# A minibinder for an EVE domain-containing protein

The target is an EVE domain-containing protein from Rhodobacterales.

Target sequence: MAKYWIGVAHRKQALSAKSVGFVALSHGKKSAVSKLSAGDGVIYYAPKTDFEGDAVQAVITLATITGTEIYERNMPDTDFRPWVIDATYEEISEIPIRPILESLSFVKDIRYWGMAFRRSQFEISEPDFHVLATAMRGQ

Starting binder sequence: SEKELFKKIIKLIKKYFPDADPEDVEVYLDENGNLRIKYENEDYDIDIEYDPEDFEGDVETFLEEVDMLLKEIAEEWKEKRKQ

All structures and effects on binding described here come from computation, not from measurement.

## The binder's second strand, second helix and loops

The first design carries Arg36→Met in the binder's second strand, and predicted affinity is essentially unchanged. Arg36 only grazes the target's His27, and methionine finds no lasting partner. Although binder Asp47 gains a hydrogen bond to target Ser26, the starting sequence remains the parent, the design on which further edits are made.

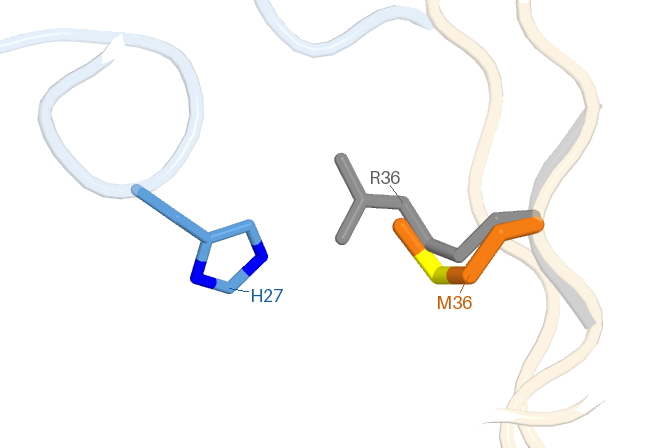
Arg36→Met beside target His27, with the old side chain in gray, the new one in orange and target residues in blue. Throughout, dashed lines are the polar contacts of just the one model drawn; the text follows the consensus of the predictions, so the two can differ.

Trp77→Tyr, in the second helix, is expected to enhance affinity. Neither ring makes steady contact with the target, so any effect is presumably indirect. Elsewhere, binder Glu53 gains a salt bridge to target Lys48, binder Asp54 a hydrogen bond to target Gln57, and binder Leu69 packing against target Arg118, while binder Asp47 stops packing on target Ser120. The smaller ring may let the binder settle differently. This design becomes the parent.

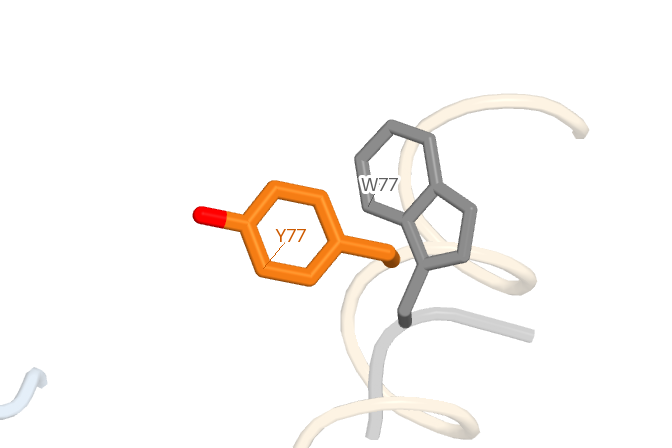
Trp77→Tyr, with no target residue near enough to be drawn.

With Asn32→His, the modelled interaction is about as strong as before. This loop position rests against the target's Phe51 with either side chain. Both the amide and the imidazole offer a flat, polar group to the aromatic ring, which may make them interchangeable. The parent stays as it is.

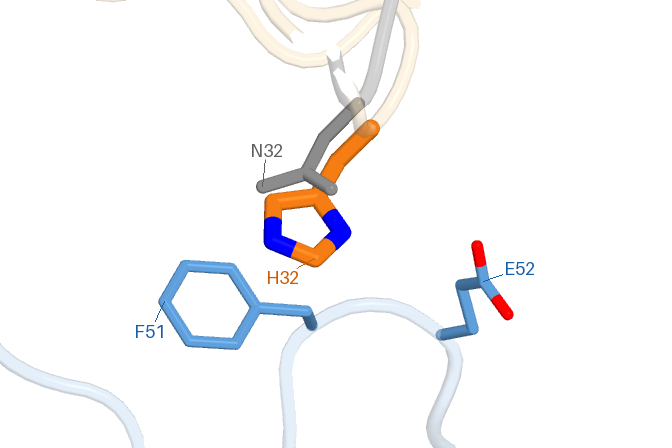
Asn32→His with target Phe51 and Glu52.

## Around target Met115 and Arg118

Leu69→Ser is predicted to destabilize the complex severely. In the parent, this leucine of the second helix packs against the target's Met115, Arg118 and Arg119; with serine, the binder can no longer be placed reliably. Methionine and the hydrocarbon stems of arginines offer a nonpolar surface, which a short, polar side chain probably cannot cover. Leucine is retained.

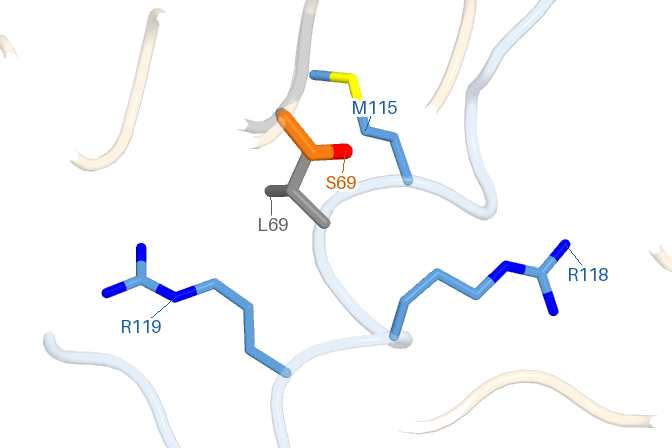
Leu69→Ser, with the variant laid onto the parent's pose, beside target Met115, Arg118 and Arg119.

The design with Asp54→Pro is expected to be a much weaker binder. From the loop after the third strand, Asp54 hydrogen-bonds to target Gln57 and holds target Arg118 through both a backbone hydrogen bond and a salt bridge. Proline keeps none of these. The binder shifts on the target, and its Glu53 and Glu72 lose their salt bridges to target Lys48 and Lys108, respectively. Both the missing charge and proline's restricted backbone could be responsible, and the edit is dropped.

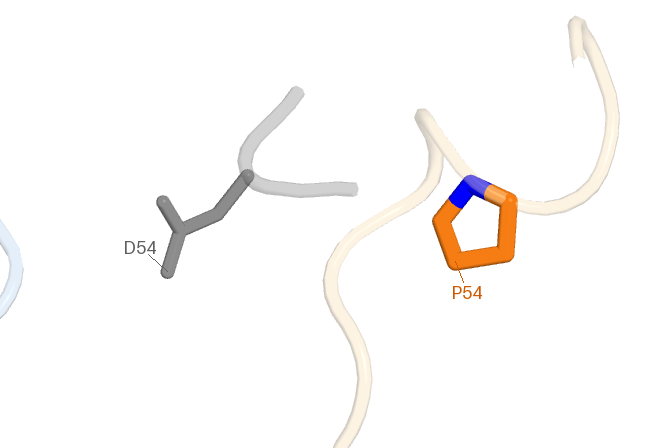
Asp54→Pro, with the old binder laid onto the new pose and no target residue close enough to show.

## The binder's helices and the loop after its third strand

Glu60→Ala leaves predicted affinity about level. Neither residue at this position in the second helix engages the target. In the binder's nearby loop, Glu53 loses its salt bridge to target Lys48, and Asp54 its hydrogen bonds to target Gln57 and Arg118. These loop contacts thus appear dispensable, at least while Asp54 keeps its salt bridge to that arginine. The edit is not adopted.

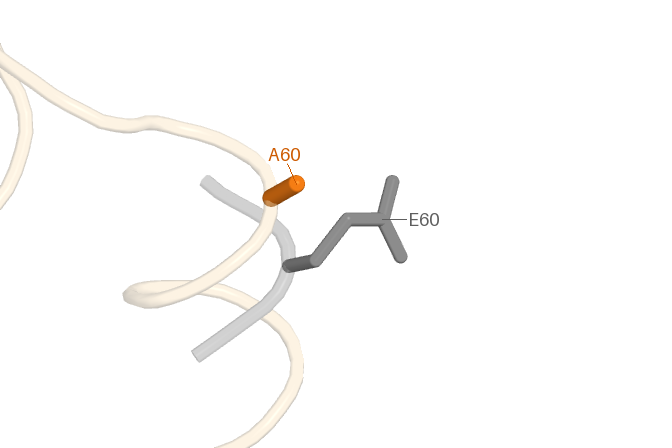
Glu60→Ala, with no target residue in drawing range.

One helical turn along, Glu64→Val is expected neither to enhance nor to reduce affinity appreciably. Valine cannot make the glutamate's hydrogen bond to target Tyr112, and the same loop contacts disappear, while binder Asp47 regains its packing on target Ser120. The bond to the tyrosine seems to be worth little, perhaps because water can replace it. The parent is unchanged.

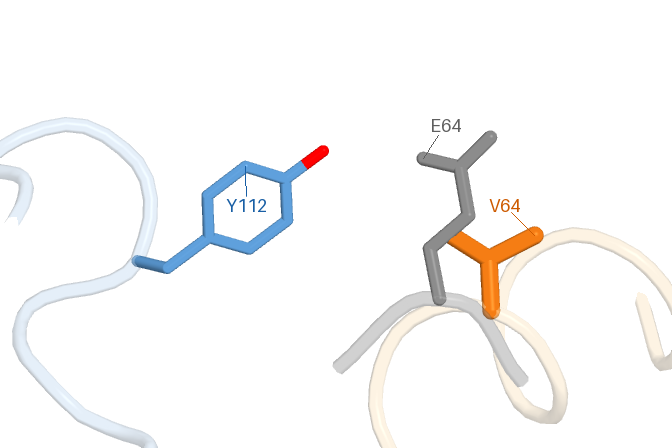
Glu64→Val next to target Tyr112.

For Phe55→Tyr/Thr61→Glu, the modelled interaction gets neither stronger nor weaker. Phe55 in the loop only brushes target Arg118, and Thr61 in the helix only brushes target Tyr112; their replacements have no steady contacts. Once more the same loop contacts lapse and binder Asp47 packs on target Ser120. Little seems to depend on these marginal positions, and neither edit is kept.

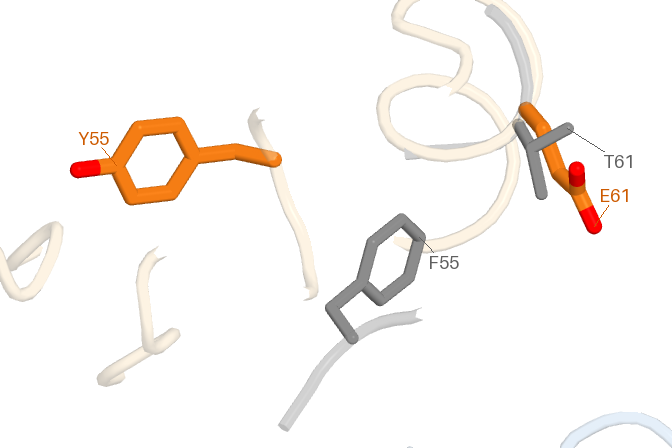
Phe55→Tyr/Thr61→Glu, with the old binder laid onto the new pose and no target residue near enough to appear.

Glu2→Asn, at the start of the first helix, makes no real difference to predicted affinity. The position has no regular partner on the target before or after the edit, which fits the result. Binder Glu72 stops packing on target Met115, apparently at little cost. Glu2 stays.

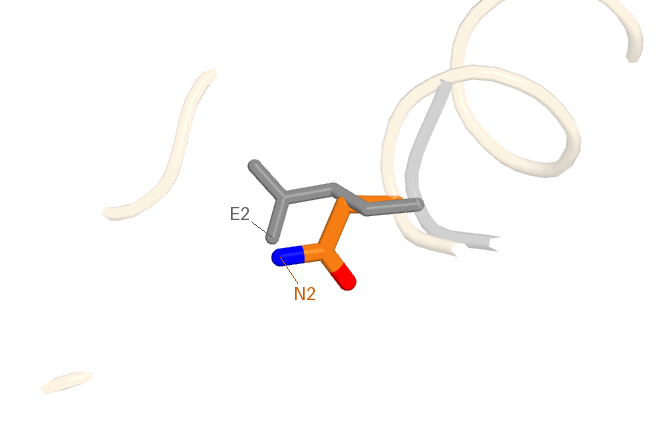
Glu2→Asn, with no target residue nearby to draw.

The design with Asn32→His/Phe55→Leu is expected to bind about as well as the parent. Histidine again lies against target Phe51, and leucine gives up the phenylalanine's faint touch on target Arg118. The loop contacts that lapsed with Glu60→Ala are absent here too. Position 55 appears to tolerate an aliphatic side chain as well as an aromatic one, but the pair is not carried forward.

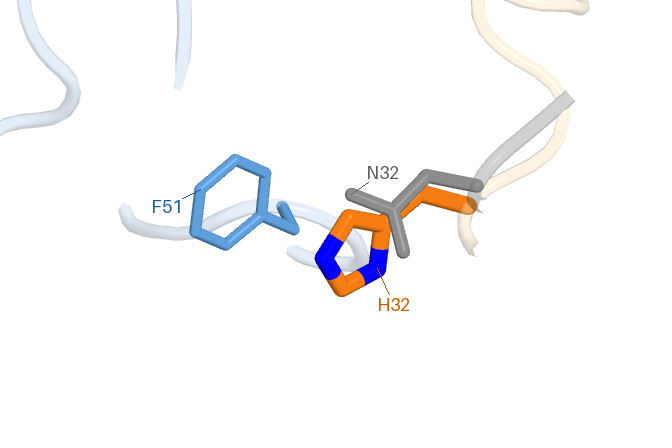
The Asn32→His edit of this pair, against target Phe51.

## The strands and second helix opposite the target's basic residues

Predicted affinity decreases with Glu40→Asn/Glu53→Ile. Glu40, in the second strand, forms a salt bridge with target Lys29, which the shorter, neutral asparagine hardly reaches. Isoleucine cannot replace the salt bridge from Glu53 to target Lys48. Since that bridge has lapsed harmlessly in other designs, Glu40 is the likelier source of the loss, but the edits are not separated, and removing negative charge from both sites may itself matter. Both glutamates remain.

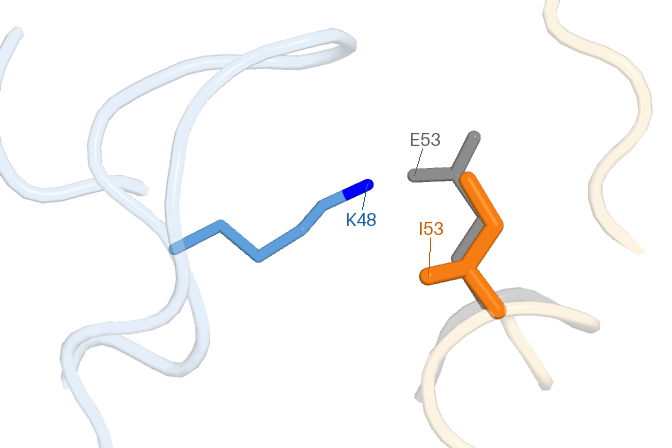
The Glu53→Ile edit of this pair, near target Lys48.

When Tyr50→Gln is made in the third strand, the modelled interaction gets much weaker. Tyrosine packs on target Arg118; glutamine still does so and even adds a hydrogen bond to it. The loop contacts of binder Glu53 and Asp54 that vanish are those lost without penalty earlier, so the contacts alone do not explain the drop. The broad aromatic ring may suit the arginine better, or may support the binder's own fold. Tyrosine is kept.

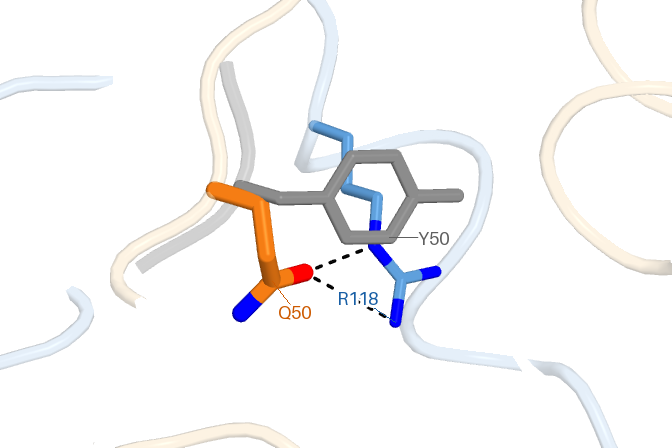
Tyr50→Gln against target Arg118.

Asp45→Ser/Leu69→Ala is expected to reduce affinity sharply, and it yields no dependable model of the complex. In the parent, Asp45 of the third strand forms salt bridges with target Lys29 and Lys35, packs on the latter and hydrogen-bonds to target Ser31. Serine lacks the charge for that site, while alanine has little of the bulk that Leu69 lays against the target's Met115, Arg118 and Arg119. Given the result for Leu69→Ser, the alanine might suffice to explain the loss, but the shares are unknown. The pair is discarded.

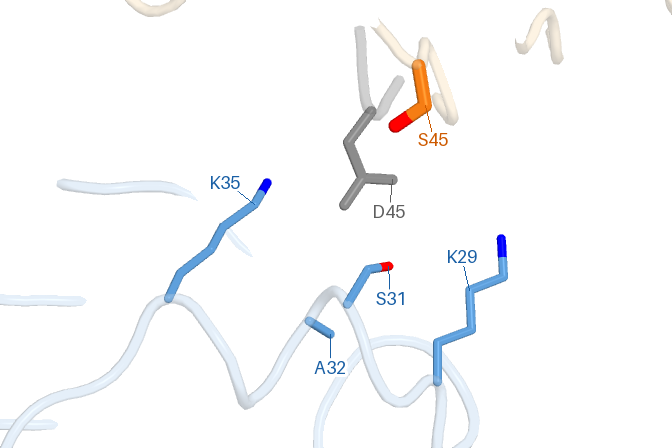
The Asp45→Ser edit of this pair, among target Lys29, Ser31, Ala32 and Lys35.

Asp45→Glu/Ile48→Tyr is predicted to destabilize the complex greatly, with the binder's position again left uncertain. Glutamate preserves the charge facing target Lys29 and Lys35 but carries it farther from the backbone. Tyrosine puts a large ring where Ile48 packs on target Arg118. The third strand may fit too closely to accept longer side chains, though either edit could be the cause. Neither is retained.

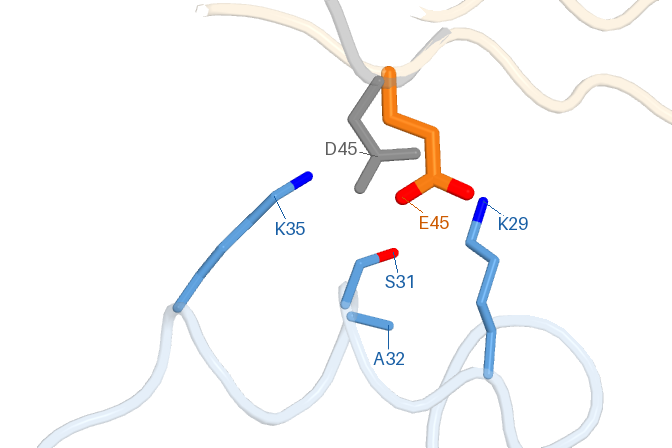
The Asp45→Glu edit of this pair, with the variant laid onto the parent's pose, near target Lys29, Ser31, Ala32 and Lys35.

With Leu69→Phe/Glu72→Gly in the second helix, predicted affinity decreases steeply. Phenylalanine still packs on the target's Met115, Arg118 and Arg119, but glycine forfeits the salt bridge to target Lys108 and the packing on target Met115 that Glu72 provides. Binder Asp45 also loses its hydrogen bond to target Ser31, and binder Asp54 its hydrogen bonds to target Gln57 and Arg118. Glycine may loosen the helix, or the ring may fit poorly despite touching the same residues. The parent stands.

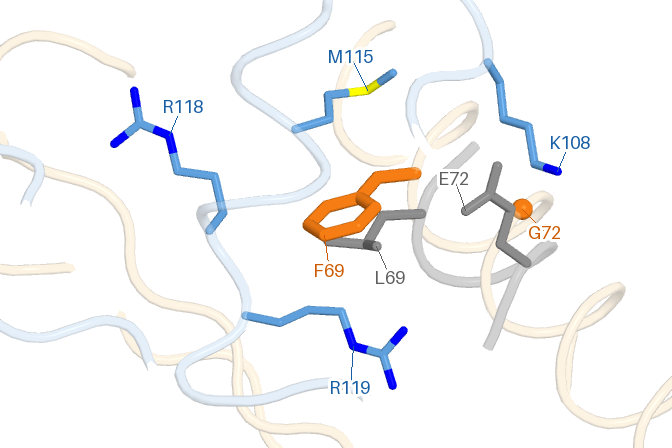
Leu69→Phe/Glu72→Gly with target Lys108, Met115, Arg118 and Arg119.

## The binder's sheet and the helix face toward target Tyr112

The design with Asn32→His/Asp47→Ser is expected to be a stronger binder. Histidine packs on target Phe51, as asparagine does. In the third strand, Asp47 has a salt bridge to target Lys29 and a backbone hydrogen bond to target Ser120, whereas serine only skims these residues and the target's Arg118 and Arg119. Because Asn32→His alone changed little on the same parent, the gain points to Asp47→Ser, at least alongside histidine. The contacts do not account for it; possibly a carboxylate is costly to accommodate with binder Glu40 and Asp45 already at the same lysine. Both edits pass into the new parent.

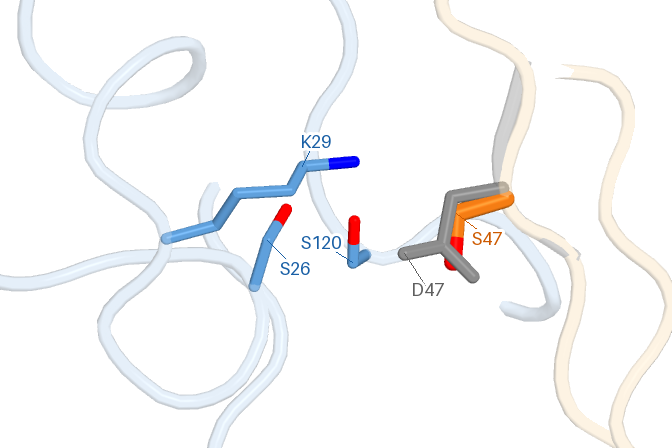
The Asp47→Ser edit of this pair, with target Ser26, Lys29 and Ser120.

Tyr28→Phe, in the first strand, has no clear effect on the modelled interaction. Neither ring is in sustained contact with the target, so the hydroxyl has no evident role at the interface. The parent keeps its tyrosine.

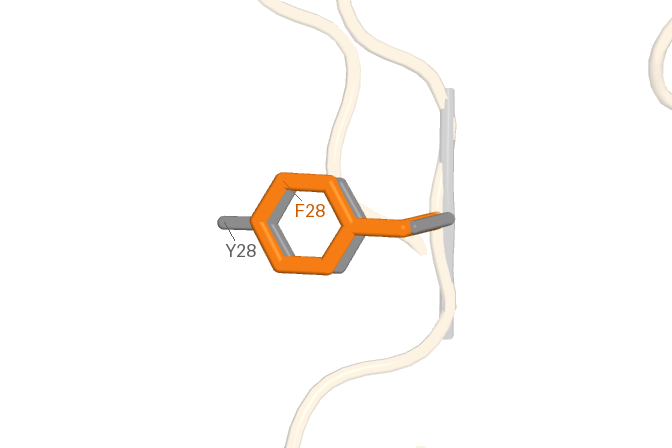
Tyr28→Phe, with no target residue close enough to include.

Met68→Lys, in the second helix, is expected to reduce affinity. Lysine packs on target Tyr112 and Met115 just as methionine does. Binder Ser47 gains a backbone hydrogen bond to target Ser120, while the variable loop contacts of binder Glu53 and Asp54 lapse again. A plausible cause of the loss is the positive charge, which now lies against a largely nonpolar patch on a basic face of the target. Methionine stays.

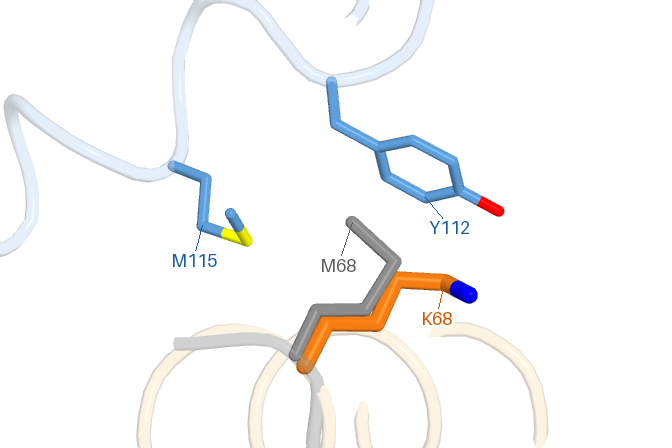
Met68→Lys against target Tyr112 and Met115.

The design with Asp45→Leu/Glu64→Lys is expected to be a weaker binder. Leucine trades the aspartate's salt bridges to target Lys29 and Lys35, and its hydrogen bond to target Ser31, for packing on target Ala32. Lys64 makes only glancing contact with target Tyr112, in place of a hydrogen bond. Binder Lys38 comes close to the like-charged target Lys29. Binder Asp54 loses its links to target Gln57 and Arg118, including the salt bridge, and binder Glu65 comes away from target Tyr112. New hydrogen bonds from binder Glu40 to target Ser31 and from binder Ser47 to target Ser120 apparently do not compensate. Both edits make the binder more positive, a likely handicap here, and the pair is set aside.

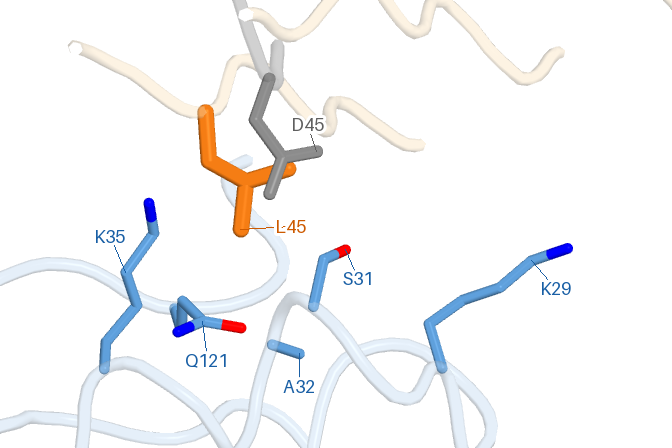
The Asp45→Leu edit of this pair, with target Lys29, Ser31, Ala32, Lys35 and Gln121.

## The interface as a whole

The best design overall carries Asn32→His/Asp47→Ser/Trp77→Tyr. Its interface is modelled with confidence, and it is expected to be a stronger binder than the starting sequence.

Final binder sequence: SEKELFKKIIKLIKKYFPDADPEDVEVYLDEHGNLRIKYENEDYDISIEYDPEDFEGDVETFLEEVDMLLKEIAEEYKEKRKQ

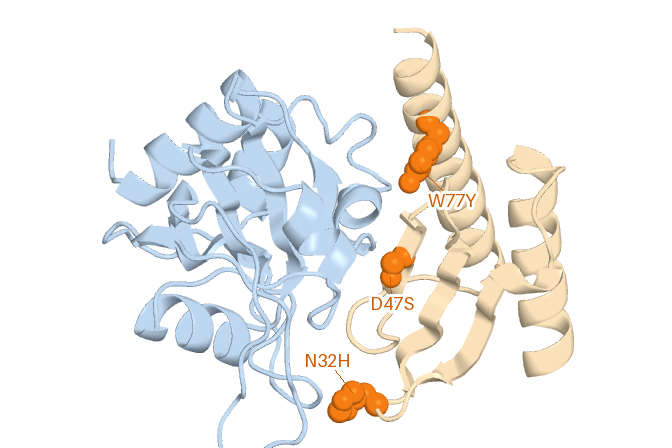
The final complex, with the target in pale blue, the binder in pale orange and the side chains that differ from the start as orange spheres.

The predictions favor a nonpolar and aromatic center laid over the target's Tyr112, Met115, Arg118 and Arg119. On the binder's second helix, this means leucine at 69 and an uncharged, hydrophobic residue such as methionine at 68. On the third strand, Ile48 and the ring of Tyr50 pack against target Arg118, while binder Glu49 pairs with that arginine backbone to backbone and hydrogen-bonds to target His27.

Around this center, the predictions favor acidic side chains facing the target's basic ones: binder Glu40 toward Lys29, Asp45 toward Lys29 and Lys35, Asp54 toward Arg118, and Glu72 toward Lys108. The evidence for positions 40, 45, 48 and 72 comes only from paired edits. Binder Asp51, Glu65 and Glu76 also form salt bridges, though their worth is untested. A salt bridge is not always an advantage, since serine is preferred to aspartate at 47. Tyrosine is preferred to tryptophan at 77 without any steady target contact, and the substitutions at 2, 28, 32, 36, 55, 60 and 61, like valine at 64, make little predicted difference.

The models argue against a small side chain at 69, glutamine in place of the ring at 50, proline at 54 and a positive charge at 68. They also caution against stripping acidic residues from the sites opposite the target's lysines, position 47 excepted, and against lengthening the side chains at 45 and 48 together.